Side-chain swaps in a nanobody against a molybdopterin synthase sulfur carrier subunit

The target is the sulfur carrier subunit of molybdopterin synthase from Bacillales, a small protein of molybdenum cofactor biosynthesis. Its site combines hydrophobic residues, a helix bearing arginine and glutamate, and an acidic loop. The structures and binding effects described here, however plausible, are computed predictions and have not been measured.

Target sequence: MITVHYFARLRELTGKGEESLDRAPLTVEELLDWAEATYPGFGKETIHVAVNEEYARKEDVIQAGDVCAFIPPVSGG

Starting nanobody: QVQLVESGGGLVQAGGSLRLSCTASGRFSSDDEMAWFRQAPGKEREFLATVEWSTGSAYYMDSVKGRFTISRDKGKNTVYLQMDSLKPEDTAVYYCTAVQFYGGLRIYWGQGTQVTVSS

Folding the sequences together gives this model.
Amino acid sequence: MITVHYFARLRELTGKGEESLDRAPLTVEELLDWAEATYPGFGKETIHVAVNEEYARKEDVIQAGDVCAFIPPVSGG
Amino acid sequence: QVQLVESGGGLVQAGGSLRLSCTASGRFSSDDEMAWFRQAPGKEREFLATVEWSTGSAYYMDSVKGRFTISRDKGKNTVYLQMDSLKPEDTAVYYCTAVQFYGGLRIYWGQGTQVTVSS
Repeated sequence: MITVHYFARLRELTGKGEESLDRAPLTVEELLDWAEATYPGFGKETIHVAVNEEYARKEDVIQAGDVCAFIPPVSGG
Repeated sequence: QVQLVESGGGLVQAGGSLRLSCTASGRFSSDDEMAWFRQAPGKEREFLATVEWSTGSAYYMDSVKGRFTISRDKGKNTVYLQMDSLKPEDTAVYYCTAVQFYGGLRIYWGQGTQVTVSS
């Protein structure tokens, strides 16, 4: 099981703040593909992924117990 | 580095109102987002509402839309949840959360405040 957090427009799109997935192990790219297939309009090309509060690369592997987040573009810091 | 403290919970009769507050000890930036979740005994944690810190733009889950209002006061570094038309099903521990996106992702959770709605 992994935990996935949604923020900003993704909370509205998914109707969720977070969810659990029983899909580990998987790559960040596979997680993005799952989200795109699950939620129409997800727009994976603009989404960054964090794993355990660190931004991750698409080839990084997500393990069971990891906490992931999808981070859409935000207006500035 | 941010600490969140919820307050305003308590016992209230069905149909009543309650206002929760969540005060942050750190600073937020324009992209930061605050939210309320709740967890009833034996149930998974439920997302309720979110507000963007800079704009005050809010989104609500259908279960609370029209009854709950999320807002923030930037001067007091505080987010609120106004809860109206309360039902026994709203009984839960309510958690404030914050996320900071700049300089890396940081997710903060408060300790929770108990809300009990009696029939």

Numbering runs sequentially along each chain, and residues belong to the binder unless labelled as the target's. Initially, CDR3 covers target F7 and I71, E33, T50 and Y59 surround target R11, and the framework rests on target G15 to E18. Each mutant is made from, and compared with, the best design so far.

The first mutant, V99S/Y102D, changes two CDR3 residues: V99 lies against target F7, while Y102 has no lasting partner. The pair leaves predicted affinity about as it is and is not kept. S99 still meets target F7, as L105 now does, though L105 leaves target A50 and E53. Position 99 apparently tolerates a small polar residue.

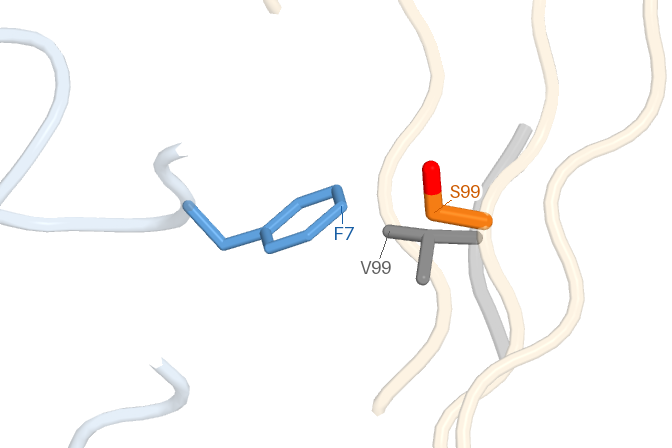
V99S beside target F7, with the old side chain gray, the new one orange and target residues blue. In every panel, a dashed line is a polar contact in that particular model; the text counts only contacts that most of the models share.

In E33T/R106Y, CDR1's E33 forms a salt bridge with target R11 and hydrogen-bonds to the target A8 backbone, while CDR3's R106 grazes target E53. These swaps push predicted binding downward, and the mutant cannot be placed reliably. Threonine is short and uncharged, so losing the salt bridge is a plausible cause, though R106Y may contribute.

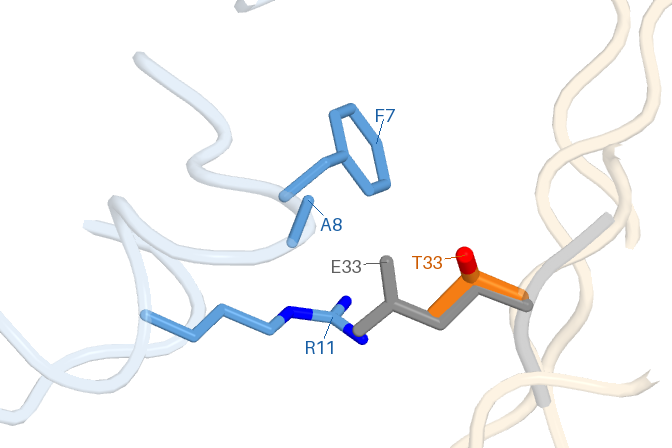
E33T, overlaid on the earlier pose, with target F7, A8 and R11.

V99I/Y102R again replaces the valine on target F7 and the unengaged tyrosine. When these swaps enter the binder, modelled affinity falls, and the binding geometry becomes uncertain. Isoleucine may crowd the site, or the added positive charge may be unwelcome.

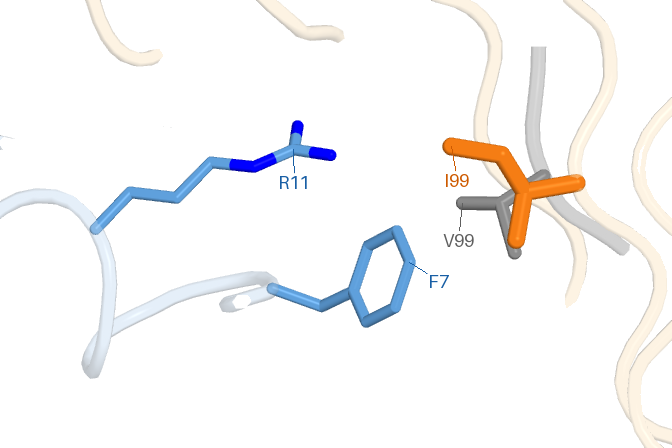
V99I with target F7 and R11.

L105P/I107S alters two CDR3 residues. L105 touches target A50, E53 and I71, while I107 rests on target H5 and F7 and makes a backbone hydrogen bond to target E53. Given these swaps, the model expects diminished binding and finds no dependable arrangement. Both reduce hydrophobic bulk, and proline may also distort the loop.

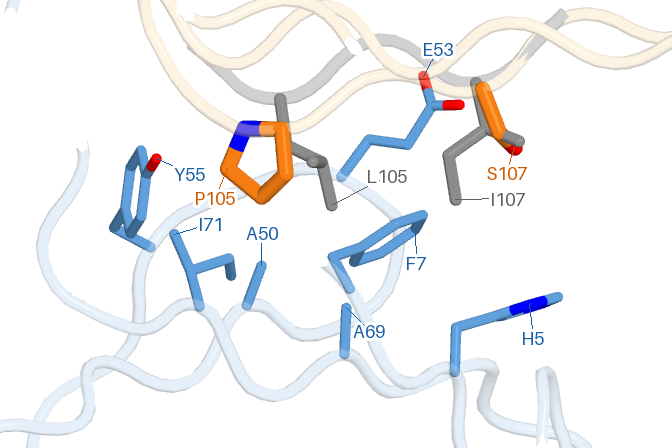
L105P/I107S, overlaid on the earlier pose, with target H5, F7, A50, E53 and I71.

T50E/I107K replaces the CDR2 threonine that hydrogen-bonds to target R11, along with the isoleucine on target H5 and F7. The predicted interaction suffers, and the mutant's position is unresolved. Glutamate might seem suited to arginine, but it could repel neighboring E33, and lysine puts a charge against an aromatic ring. Either could be responsible.

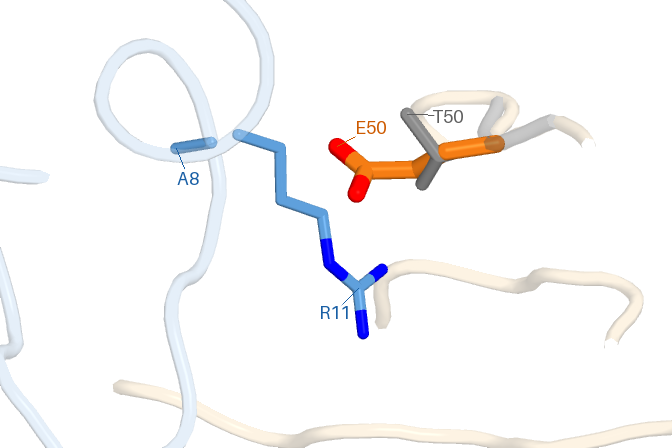
T50E, overlaid on the earlier pose, with target A8 and R11.

T50Y/Y59K changes two CDR2 residues that touch target R11, with Y59 also reaching target E12. With this pair, predicted affinity stays roughly where it was, and the starting design is retained. Y50 lies against target A8 and R11 and hydrogen-bonds to target E12, while K59 touches only target E12. The new contacts may offset those lost with target R11, including some packing by E33.

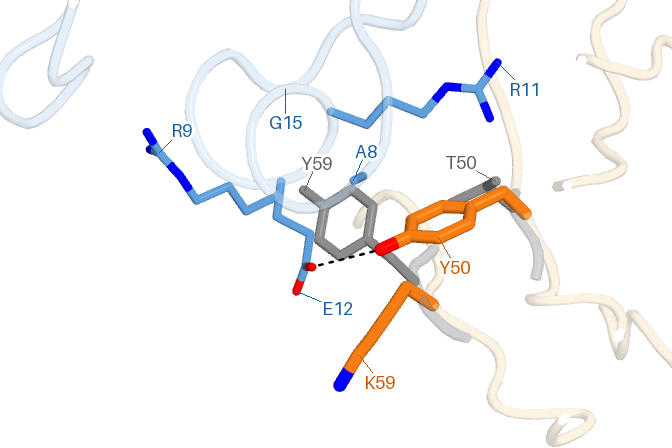
T50Y/Y59K with target A8, R11 and E12.

In F101W/I107L, CDR3's F101 covers target F7, I71 and V74, and I107 meets target F7 as well. The swaps weaken predicted affinity and leave the docking in doubt. Both preserve hydrophobicity, which suggests that size or branching also matters on this patch.

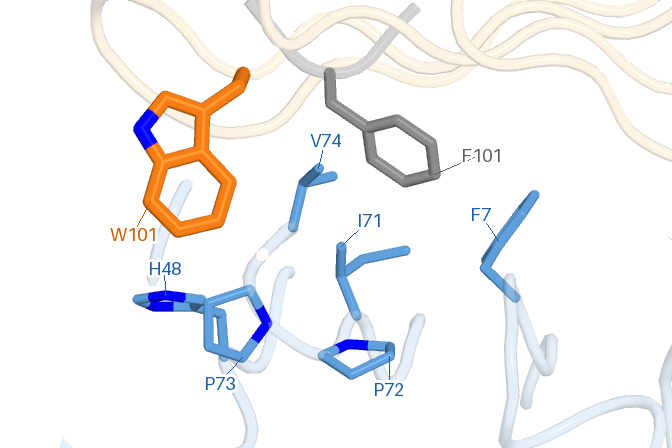
F101W with target F7, I71 and V74.

A35W/G104N enlarges two small residues: A35 in CDR1 brushes target R11, and G104 in CDR3 brushes target Y55. The pair lowers computed binding, with no trustworthy placement. Tryptophan may not fit in the space beside target R11, although the asparagine's effect cannot be separated out.

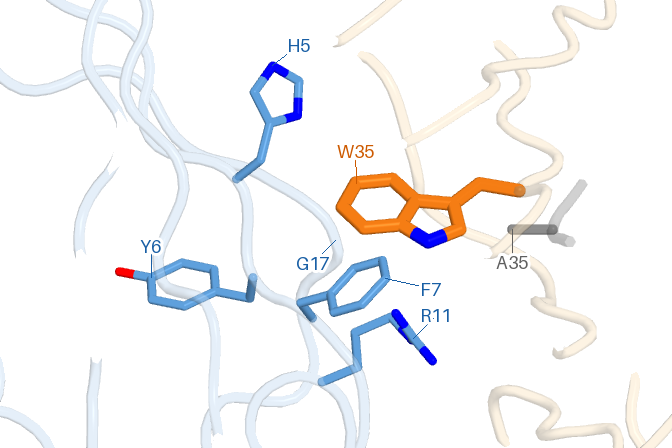
A35W with target F7, R11 and G17.

G104R/R106H changes CDR3 residues that only skim target Y55 and E53, respectively. When both go into the binder, predicted affinity rises, and this becomes the best design so far. R104 forms a salt bridge with target E54, H106 stays at the fringe of target E53, and D31 loses its packing against target S75. A positive charge reaching the acidic loop is the likeliest explanation, though neither swap is tested alone.

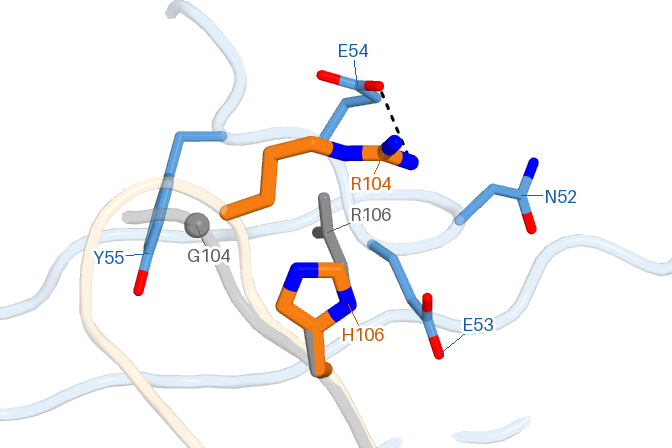
G104R/R106H with target E53, E54 and Y55.

Y59N/F101S removes two aromatic rings. Y59 rests on target R11 and E12, while F101 now covers target F7 and I71 and makes a backbone hydrogen bond to target Y55. The model expects greatly diminished binding and settles on no clear complex. Small polar side chains probably leave both parts of the site poorly covered.

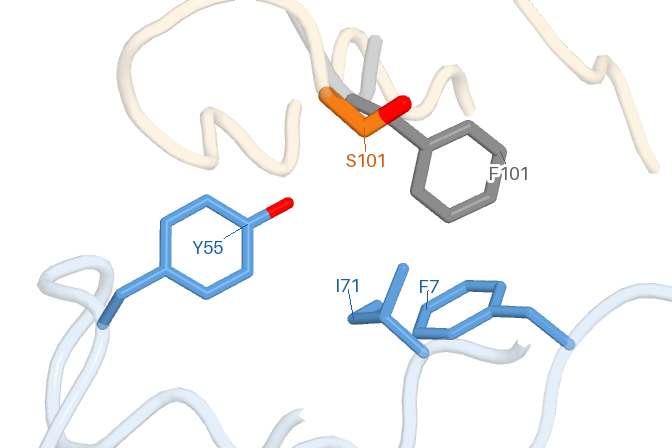
F101S with target F7, Y55 and I71.

T50F/R104W replaces the hydrogen-bond partner of target R11 and the salt-bridge partner of target E54. The modelled interaction suffers. F50 lies against target A8 and R11, and W104 against target E54, but neither keeps the polar bond, and the backbone bond from I107 to target E53 disappears too. Packing alone seems a poor substitute beside these charged residues; unlike Y50, F50 has no hydroxyl to offer target E12.

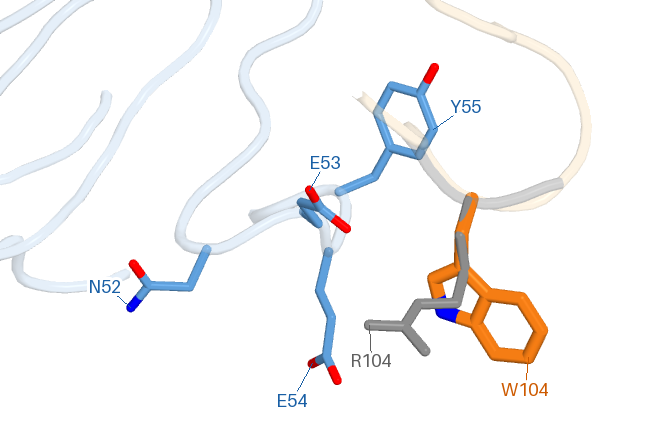
R104W with target E53, E54 and Y55.

In D31H/I107V, CDR1's D31 touches target V74, and I107 still sits on target H5 and F7. With these swaps, predicted affinity falls sharply, and no convincing binding mode emerges. Valine may be too short to fill the isoleucine's place, but the histidine could share the blame.

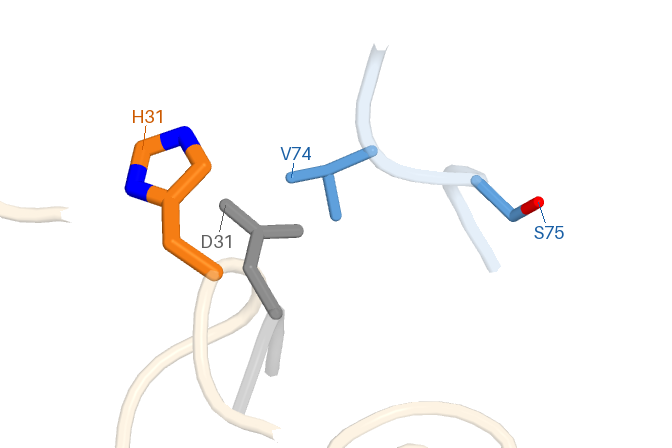
D31H with target V74 and S75.

H106F/I107T changes the histidine at the edge of target E53 and the same isoleucine. This pair greatly weakens predicted affinity, leaving the binder's orientation uncertain. Threonine is branched like isoleucine but shorter and polar, so it probably suits target F7 less well. Every mutant altering I107 has fared worse, though always with a second swap.

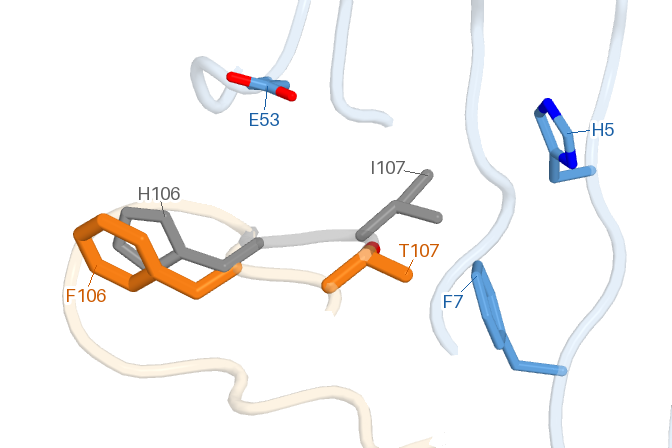
H106F/I107T with target H5, F7 and E53.

D31F/S54G replaces the aspartate touching target V74 and a CDR2 serine with no consistent partner. The swaps push predicted binding upward and are carried forward alongside G104R/R106H. Neither F31 nor G54 holds a stable contact with the target, so the contacts do not explain the gain.

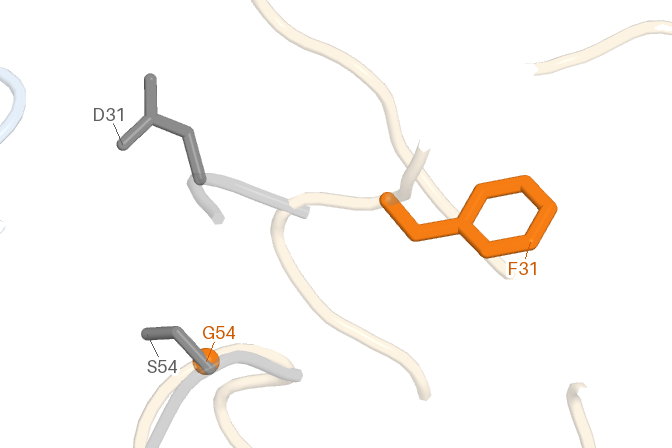
D31F/S54G, with the old binder overlaid on the new pose and no target residue close enough to draw.

In F28I/Y59H, CDR1's F28 has no regular partner, whereas Y59 lies on target R11 and E12. When these swaps are introduced, computed affinity falls. I28 remains unengaged, and H59 reaches only target E12. Lost packing on target R11 may be the cost: K59 loses it too, but there Y50 may compensate. An indirect effect of I28 is also possible.

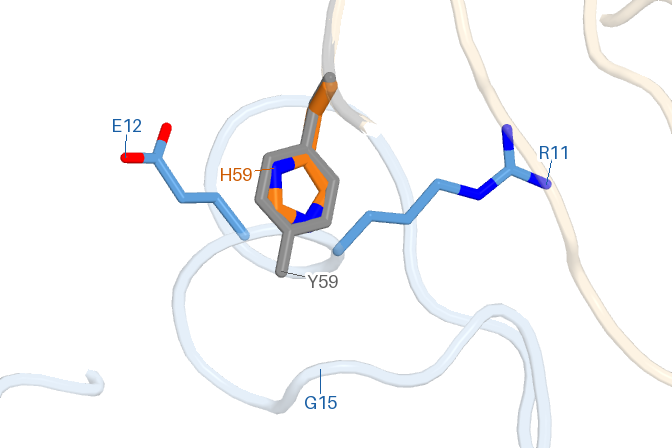
Y59H with target R11, E12 and G15.

S57R/V99D changes an unengaged CDR2 serine and the valine on target F7. Given this pair, the model expects improved binding, and both swaps are kept. D99 stays against target F7 and adds a salt bridge to target R11, while R57 finds no lasting partner and I107 leaves target H5. The new charge pair probably drives the gain, since a short acid can reach the arginine without much added bulk, but S57R is not tested separately.

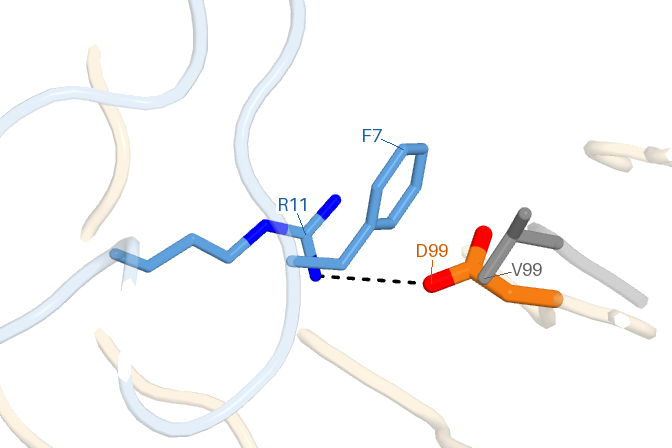
V99D with target F7 and R11.

The best design overall carries D31F/S54G/S57R/V99D/G104R/R106H. Its predicted binding is far better than that of the starting nanobody, and its interface is modelled with moderate confidence.

Final nanobody: QVQLVESGGGLVQAGGSLRLSCTASGRFSSFDEMAWFRQAPGKEREFLATVEWGTGRAYYMDSVKGRFTISRDKGKNTVYLQMDSLKPEDTAVYYCTADQFYGRLHIYWGQGTQVTVSS

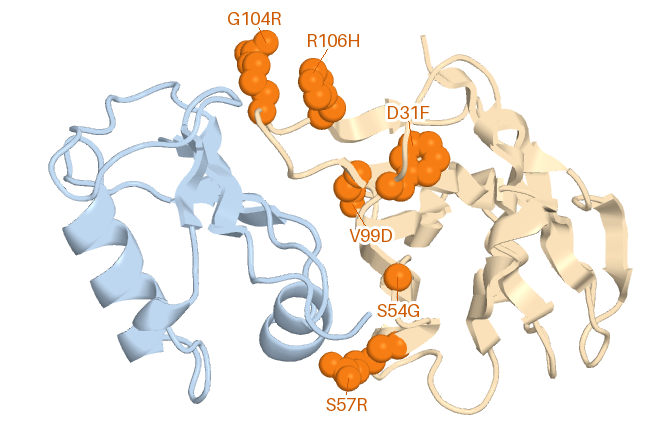
The final complex, with the target pale blue, the binder pale orange and side chains that differ from the start as orange spheres.

For this target, the predictions favor a closely fitted hydrophobic center flanked by complementary charges. F101, L105 and I107 cover target F7, with the first two also reaching target I71 and making backbone hydrogen bonds to target Y55 and E53, respectively. Target R11 is best served by acids at 33 and 99, a hydrogen-bonding threonine at 50, and packing from framework F37 and F47. A tyrosine at 59 lies along target A8, R9 and E12, and framework K65 pairs with target E12. The acidic loop favors a long positive side chain at 104, where arginine ultimately bridges both target E53 and E54.

The predictions argue against replacing I107 even conservatively, resizing F101, putting proline at 105 or bulk at 35, and giving up the salt bridges at 33 and 104. Because all swaps come in pairs, these preferences for individual positions remain inferences.